The target is inositol-phosphate phosphatase.

Target sequence: MLRVAMSHPDYTTPEQKRALLGLAEPGVEARPCGSAGLEYLAVARGDLDAVAFSWELAWDHAAGLLLVTEAGGAHLTVAGEPFRITGPNVLPFTAARDEATARRIRELLT

Starting binder sequence: RREVQKRLYEELGGLPNPAVQRAVKRVIRKFPEKDDDTDDDDLWFFLFFVLRSFAIVEEYAEGGDDEERLERILARLLRILFEAFERQQEEQQ

Backbone model:
Amino acid sequence: MLRVAMSHPDYTTPEQKRALLGLAEPGVEARPCGSAGLEYLAVARGDLDAVAFSWELAWDHAAGLLLVTEAGGAHLTVAGEPFRITGPNVLPFTAARDEATARRIRELLT
Amino acid sequence: RREVQKRLYEELGGLPNPAVQRAVKRVIRKFPEKDDDTDDDDLWFFLFFVLRSFAIVEEYAEGGDDEERLERILARLLRILFEAFERQQEEQQ
């Protein structure tokens, strides 16, 4: 069971919603993101397996992405590249507790 | 300006880790004295998000005890945030 926090449906375009529907799979438990910072902390601590986000604002992601990588995790855009803080990125992206999980989530979002 | 500094020091009181407090104090001491073309509201937003970002690192470091490692993480984070801030300023020009 992969536990994933995803972009809140109130703040996604129809195209972004379509990508996130890839998380509607058996073995994946997806929930709307409440606070990006807290979700990143949960990933870094191992209490959440990944986040899947469709926005780039550096202020929301910089600390969380750094902490996830310091804890042994990884991040990937759907284009297969690391997320770039200053952009641009092909969205959505995932940040996950390990590289294998990041690749798995990326596959679902593609 | 004085109200912004007051709010920043109040938020500093919520960040008890000594390494985090040192990093915040360095930012507060250096940033309000810049006289370039940066708007005061932009400086306030940058400082607010630096403090917010450092609070996330402090919460992660709960139970962590290597202040040298924490200071390296905070320094990397600050460089990332400065780069993002400079990028934003270029786009507004």
């Amino acid at each position: 069971m992969l536990r994933v926090a995803m972009s809140h449906p109130d703040y996604t375009t129809p195209e972004q919603k379509r990508a996130l529907l890839g998380l509607a799979e058996p073995g994946v438990e997806a929930r709307p993101c409440g606070s990006a910072g807290l979700e990143y902390l949960a990933v870094a601590r191992g209490d959440l397996d990944a986040v899947a986000f469709s926005w780039e604002l550096a202020w929301d992601h910089a600390a969380g992405l750094l902490l996830v990588t310091e804890a042994g995790g990884a991040h990937l855009t759907v284009a297969g590249e690391p997320f770039r803080i200053t952009g641009p990125n092909v969205l959505p992206f995932t940040a996950a507790r390990d590289e294998a999980t990041a690749r798995r989530i990326r596959e679902l979002l593609t | 300006r004085r109200e912004v500094q007051k709010r920043l020091y109040e938020e500093l009181g919520g960040l008890p880790n000594p390494a985090v407090q040192r990093a915040v104090k360095r930012v507060i001491r250096k940033f309000p004295e810049k006289d370039d073309d940066t708007d005061d509201d932009d400086l306030w937003f940058f400082l607010f998000f630096v403090l917010r970002s450092f609070a996330i690192v402090e919460e992660y470091a709960e139970g962590g005890d290597d202040e040298e490692r924490l200071e390296r993480i905070l320094a990397r984070l600050l460089r990332i945030l400065f780069e993002a801030f400079e990028r934003q300023q270029e786009e507004q020009q």

All structures and binding outcomes here are computed predictions, not measurements.

## Mutant 1

The binder takes p.Phe49Tyr and p.Ile73Glu. Phe49 rests against target Trp59, and Ile73 against target Leu66 and Glu70. With these replacements, the binder is predicted to hold the target far less firmly. No reliable pose emerges. Both add polarity at packing positions, and Glu73 may also repel target Glu70.

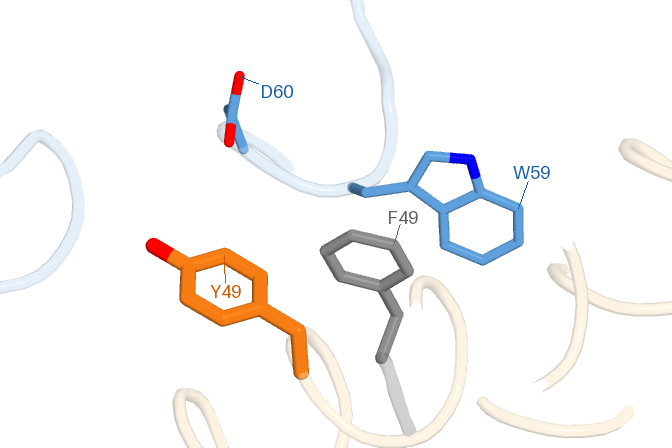
p.Phe49Tyr, laid onto the earlier pose near target Trp59 and Asp60, with the old side chain gray, the new one orange and target residues blue. Each close-up shows one of several predicted models, with close polar atoms joined by dashes; the text goes by what most predictions agree on, which may be fewer bonds.

## Mutant 2

p.Asp41Ser and p.Gly63Arg change helix 3 residues that have no steady target contact. The sequence containing them is predicted to bind more tightly and becomes the best design so far. Neither new residue makes a steady contact, so contacts do not explain the gain, though replacing glycine may stabilize the helix.

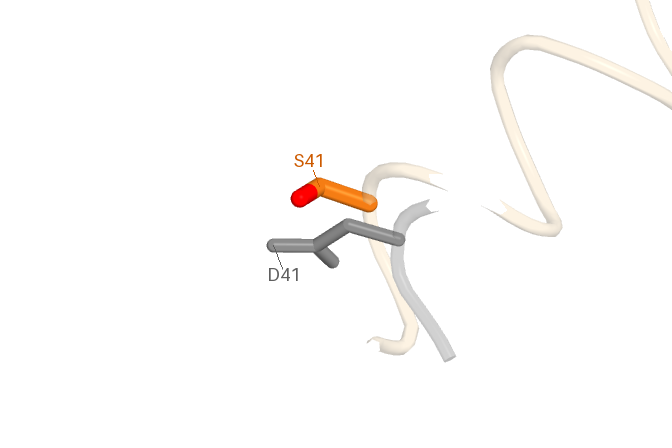
p.Asp41Ser, with no target residue close enough to draw.

## Mutant 3

p.Phe49Tyr, at the contact with target Trp59, comes with p.Glu59Leu. Binder Glu59 lies against target Leu41 and hydrogen-bonds to target Arg45 through a backbone contact. The model says the pair greatly weakens the interface. Docking becomes uncertain, as it does in mutant 1, suggesting that a hydroxyl at position 49 is unwelcome.

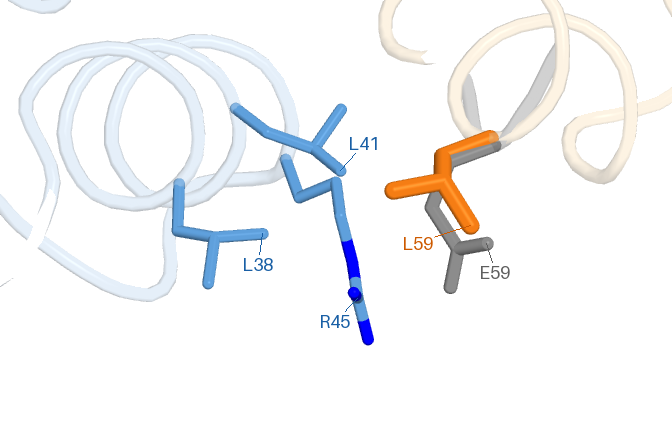
p.Glu59Leu near target Leu38, Leu41 and Arg45.

## Mutant 4

The replacements are p.Ser53Asp, p.Glu62Leu and p.Phe85Tyr. Ser53 grazes target Trp59 and Ala63, Glu62 forms a salt bridge with target Arg45, and Phe85 brushes target Trp59. With all three, the modelled binder holds the target much less firmly and has no dependable placement. Leucine cannot keep the salt bridge, and Asp53 may bring charge too near a nonpolar surface.

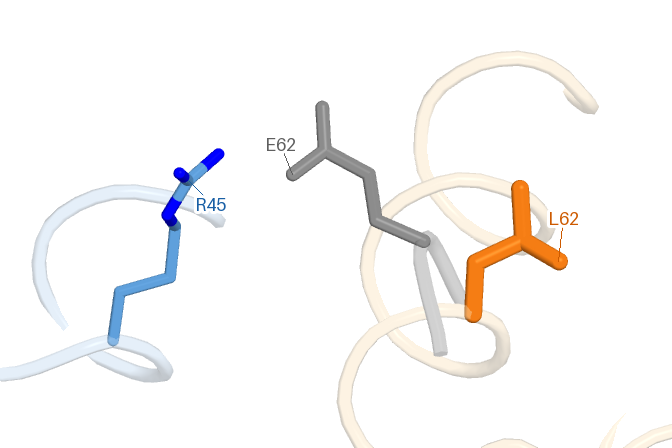
p.Glu62Leu near target Arg45.

## Mutant 5

p.Leu81His and p.Arg87Leu alter helix 4, where Leu81 meets target Trp59 and Arg87 leans on target Thr86. This sequence is expected to bind far more loosely. The model cannot settle on a pose. Polar histidine may be a poor substitute for leucine against the tryptophan ring, though either replacement could be responsible.

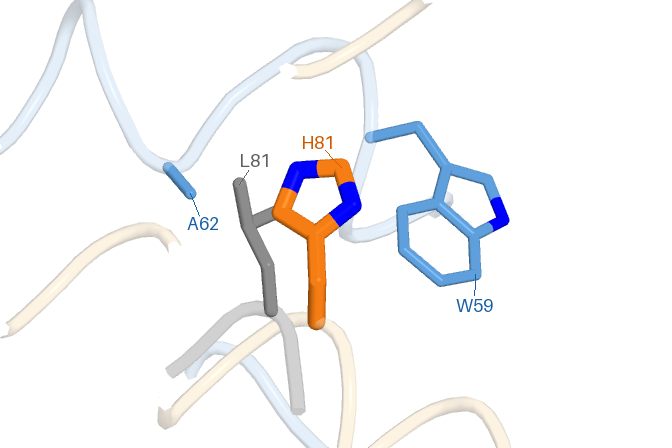
p.Leu81His, laid onto the earlier pose near target Trp59 and Ala62.

## Mutant 6

p.Phe46Ile and p.Gln88Leu both border target Trp59, which Phe46 presses against and Gln88 only skims. The model says they sharply weaken the interface. No trustworthy complex results. Both new residues are hydrophobic, so shape, perhaps the flat ring of Phe46, seems to matter here too.

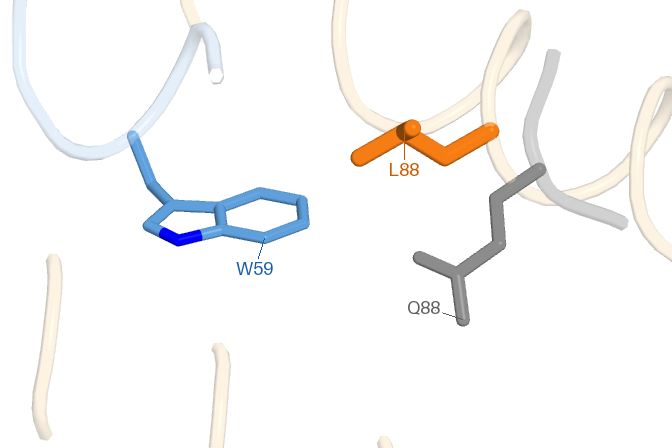
p.Gln88Leu near target Trp59.

## Mutant 7

This mutant combines p.Phe49Met, p.Glu62Tyr and p.Arg69His. Phe49 contacts target Trp59, Glu62 pairs with target Arg45, and Arg69 binds target Glu70 by a salt bridge and a hydrogen bond to its backbone. With these replacements, the predicted hold is far less firm and the pose unresolved. Losing an aromatic ring and charge pairing together could account for it.

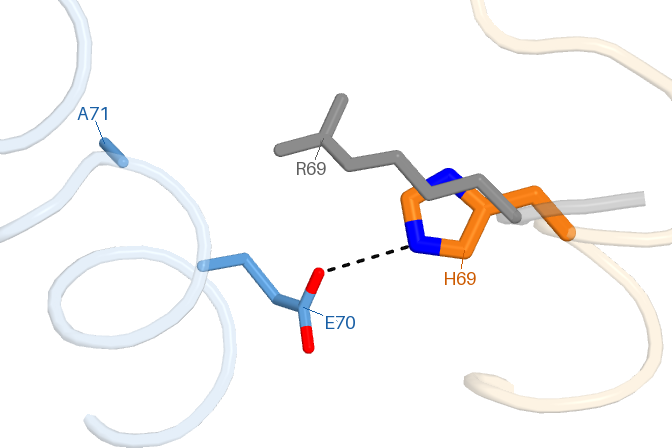
p.Arg69His near target Glu70 and Ala71.

## Mutant 8

The replacements are p.Ile56Leu, p.Glu59Arg and p.Ala84Ile. Ile56 sits against target Gly37 and Ala63, Glu59 engages target Leu41 and Arg45, and Ala84 touches target Trp59. The sequence containing them is predicted to bind more tightly, and all three carry into the new best design so far.

Leu56 additionally reaches target Leu41 and Leu67, Ile84 adds target Ala58 and Ile85, and Arg59 preserves its predecessor's contacts. Binder Gln88 now rests on and hydrogen-bonds to target Trp59, while binder Arg52 loses a salt bridge with target Asp60. Fuller hydrophobic packing is the likely benefit, although no replacement is tested alone.

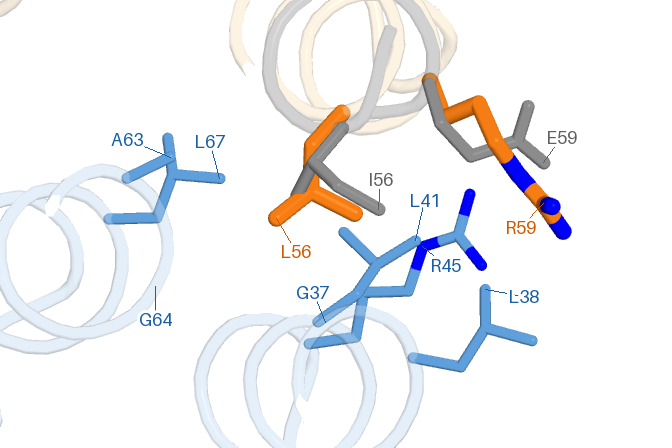
p.Ile56Leu and p.Glu59Arg near target Gly37, Leu41, Arg45, Ala63 and Leu67.

## Mutant 9

p.Val50Ala and p.Arg79Glu affect residues with no lasting target contact. The model says they leave the interface about as strong, and they are not kept. Neither new residue engages the target. Binder Ile73 gains contact with target Leu66, while salt bridges from binder Glu62 to target Arg45 and binder Arg76 to target Glu70 disappear, suggesting these bridges are not essential.

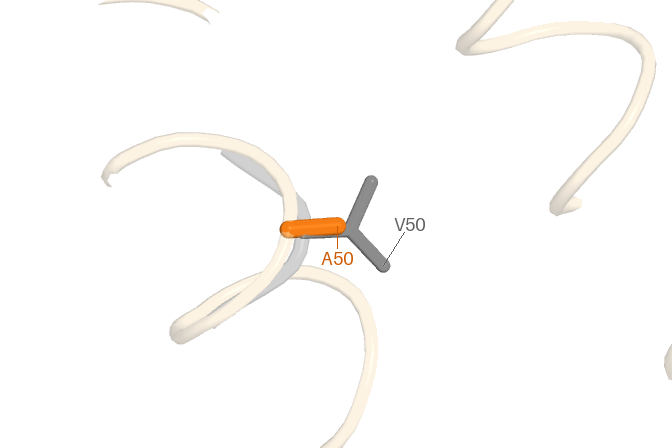
p.Val50Ala, with no target residue within drawing range.

## Mutant 10

p.Phe49Glu, p.Arg69Met and p.Ile73Ala come together. Phe49 lies on target Trp59, Arg69 hydrogen-bonds to the backbone of target Glu70, and Ile73 rests against that same glutamate. With these replacements, the binder is predicted to hold far less firmly, and its position is uncertain. Charge beside the tryptophan, a missing hydrogen-bond donor and reduced packing may all contribute.

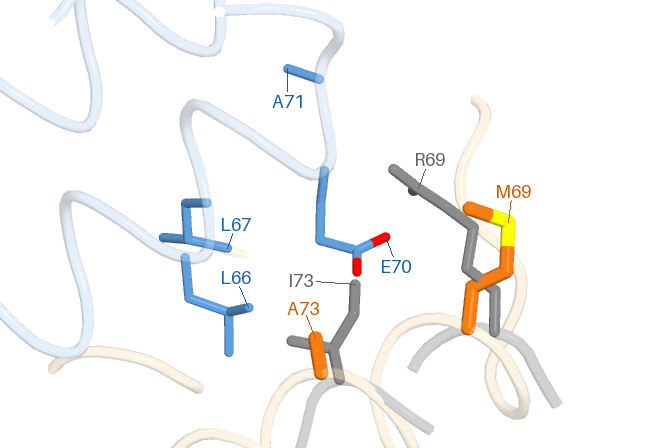
p.Ile73Ala and p.Arg69Met, laid onto the earlier pose near target Leu66, Leu67, Glu70 and Ala71.

## Mutant 11

The binder takes p.Leu56Met, p.Arg69Asn and p.Ile84Thr. Leu56 nestles among target Gly37, Leu41, Ala63 and Leu67. Arg69 reaches the target Glu70 backbone, and Ile84 covers target Ala58, Trp59 and Ile85. This sequence is expected to bind much more loosely. No convincing pose remains, perhaps because flexible methionine and polar threonine pack less well and asparagine lacks arginine's reach.

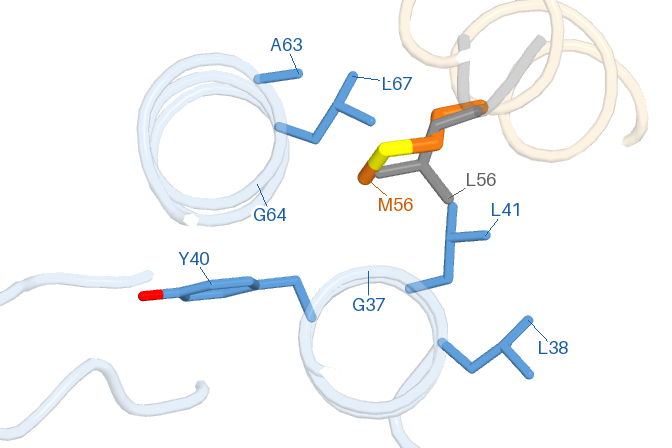
p.Leu56Met near target Gly37, Leu41, Ala63 and Leu67.

## Mutant 12

p.Phe46Val and p.Phe85His replace rings that both lie against target Trp59. The model says they greatly weaken the interface. His85 still meets the tryptophan, but Val46 has no steady contact, so valine is probably too short to stand in for phenylalanine.

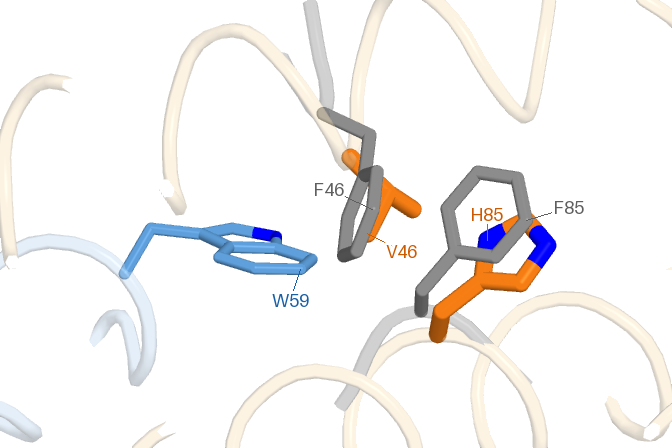
p.Phe85His and p.Phe46Val near target Trp59.

## Mutant 13

The replacements are p.Leu56Phe, p.Arg59His and p.Ile73Asn. Leu56 fills the space by target Gly37, Leu41, Ala63 and Leu67, Arg59 contacts target Leu41 and Arg45, and Ile73 touches target Glu70. With these three, the modelled hold is far less firm. Docking is unreliable. Phenylalanine may crowd the leucine site, though the other replacements could also hurt.

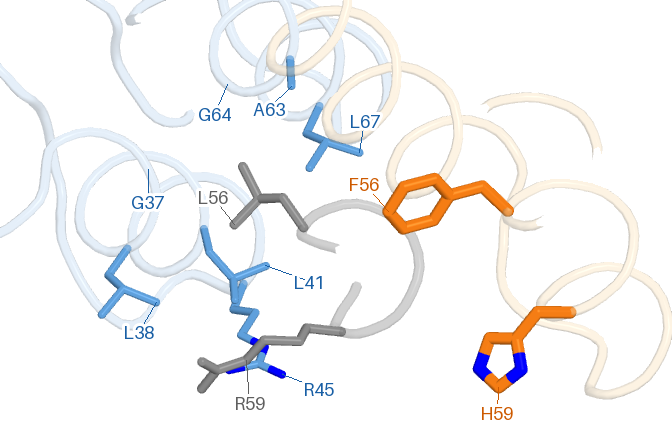
p.Leu56Phe and p.Arg59His, laid onto the earlier pose near target Gly37, Leu41, Arg45, Ala63 and Leu67.

## Mutant 14

p.Leu56Tyr changes the residue between target Gly37, Leu41, Ala63 and Leu67, and p.Phe85Met changes a neighbor of target Trp59. The sequence containing both is predicted to bind far more loosely, with no settled pose. Together with mutants 11 and 13, this suggests that position 56 has little room for side chains longer than leucine.

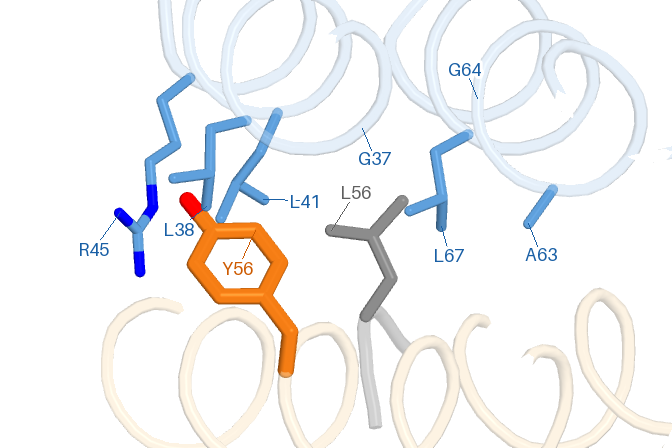
p.Leu56Tyr, laid onto the earlier pose near target Gly37, Leu41, Ala63 and Leu67.

## Mutant 15

p.Phe46Val comes with p.Leu47Ile. Phe46 rests on target Trp59, while Leu47 makes no steady contact. The model says the pair severely weakens the interface. Val46 does touch the tryptophan here, and Ile47 stays clear of the target. Mere contact seems insufficient, probably because valine offers less surface than a ring.

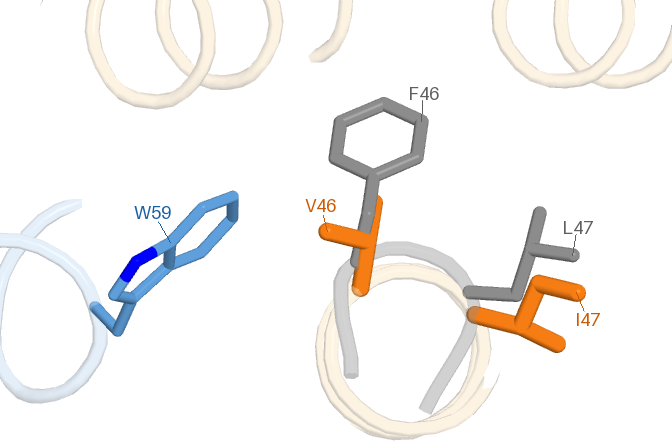
p.Phe46Val and p.Leu47Ile near target Trp59.

## Mutant 16

The replacements are p.Arg76Lys and p.Gln88Asp. Arg76 lies along target Leu66 and pairs with target Glu70, while Gln88 rests on and hydrogen-bonds to target Trp59. With both, the binder is predicted to hold about as firmly, and the best design so far stands. Lys76 preserves arginine's contacts, as suits another long, positive side chain. Asp88 keeps only the hydrogen bond, and binder Arg87 gains one to the backbone of target Thr86, possibly compensating.

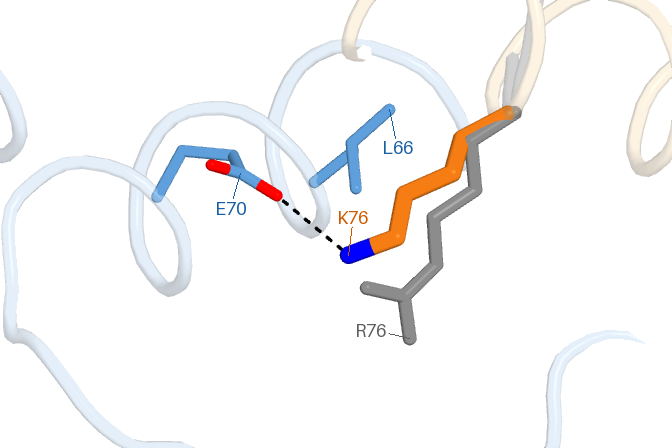
p.Arg76Lys near target Leu66 and Glu70.

## Mutant 17

p.Ala55Gln, at a position without steady target contact, accompanies p.Arg76Lys, beside target Leu66 and Glu70. This sequence is predicted to bind more tightly and becomes the best design so far. Lys76 again retains arginine's contacts, Gln55 makes no steady ones, and binder Leu77 loses touch with target Ala62. The contacts leave this gain unexplained.

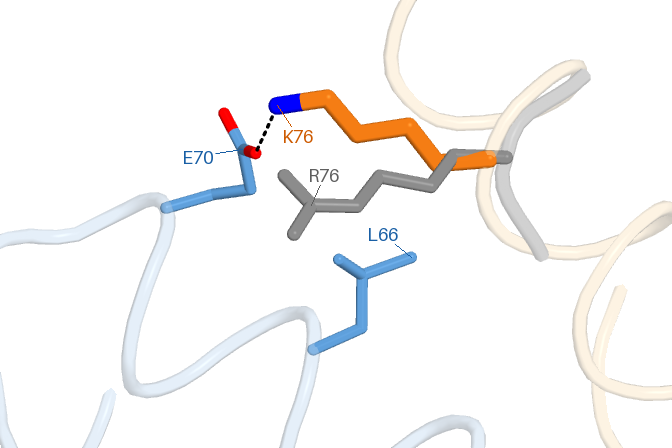
p.Arg76Lys beside target Leu66 and Glu70.

## Mutant 18

p.Ile80Leu and p.Phe85His alter helix 4, where Ile80 meets target Ile85 and binder Phe85 meets target Trp59. The model says they weaken the interface. Leu80 keeps its contact and adds target Ala62, but His85 only grazes the tryptophan. The smaller, more polar ring is the likelier cause.

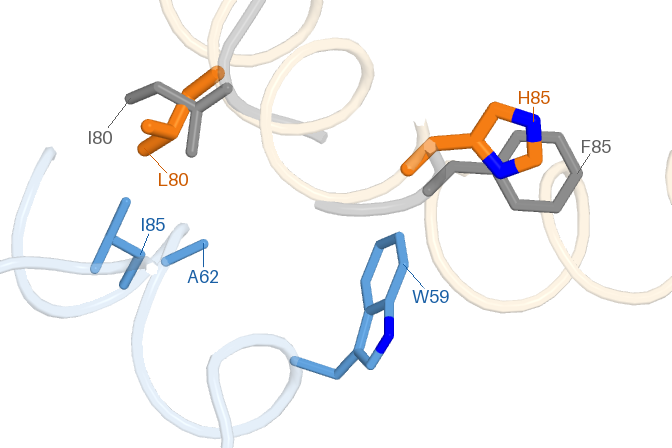
p.Ile80Leu and p.Phe85His near target Trp59, Ala62 and Ile85.

## Mutant 19

p.Phe46Val is paired with p.Ser53Ala. Phe46 lies against target Trp59, and Ser53 brushes target Ala63. With these replacements, the predicted hold is far less firm. Both contacts persist, while binder Arg59 comes close to the like-charged target Arg45. Every mutant carrying Val46 fares much worse whatever accompanies it, which points to the missing ring.

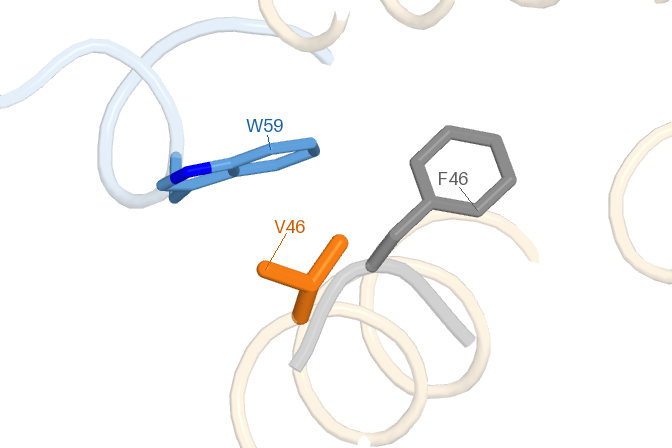
p.Phe46Val near target Trp59.

## What the predictions favor

The overall best is mutant 17, predicted to bind far better than the start, with a confidently modelled interface. It carries p.Asp41Ser, p.Ala55Gln, p.Ile56Leu, p.Glu59Arg, p.Gly63Arg, p.Arg76Lys and p.Ala84Ile.

Final sequence: RREVQKRLYEELGGLPNPAVQRAVKRVIRKFPEKDDDTDDSDLWFFLFFVLRSFQLVERYAERGDDEERLERILAKLLRILFEIFERQQEEQQ

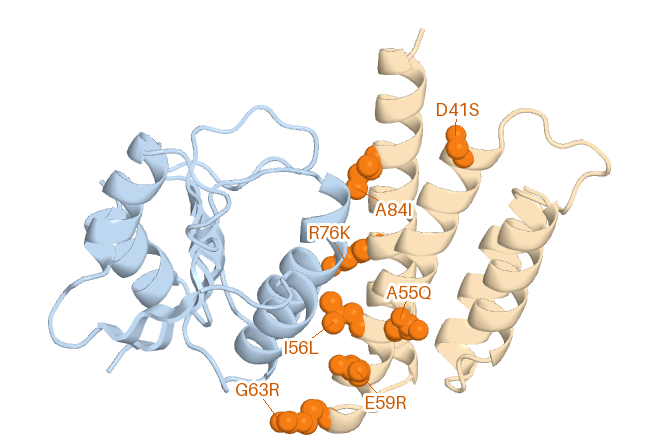
The final complex, with the target pale blue, the binder pale orange and side chains that differ from the start as orange spheres.

The predictions favor a hydrophobic cluster around target Trp59: phenylalanines at binder positions 46, 49 and 85, aliphatic Leu81 and Ile84, and a hydrogen-bonding residue at 88. Binder Leu56 and Tyr60 cover the patch around target Leu41 and Leu67, while binder Ile73, Leu77 and Ile80 extend the packing along helix 4.

Charged residues suit the edges. Binder Arg69, Arg72 and Lys76 engage target Glu70, with arginine also acceptable at 76. Binder Glu62 pairs with target Arg45, and binder Arg63, though near that arginine, pairs with target Asp47 in the final model. Binder position 59 accepts the long, charged side chains of glutamate or arginine.

Because replacements always come in groups, the cautions are inferences. The predictions disfavor replacing the phenylalanines around target Trp59, even with tyrosine. They also argue against methionine or aromatic rings at binder position 56, small or polar residues at 73, and removing the charge at 59, 62 or 69.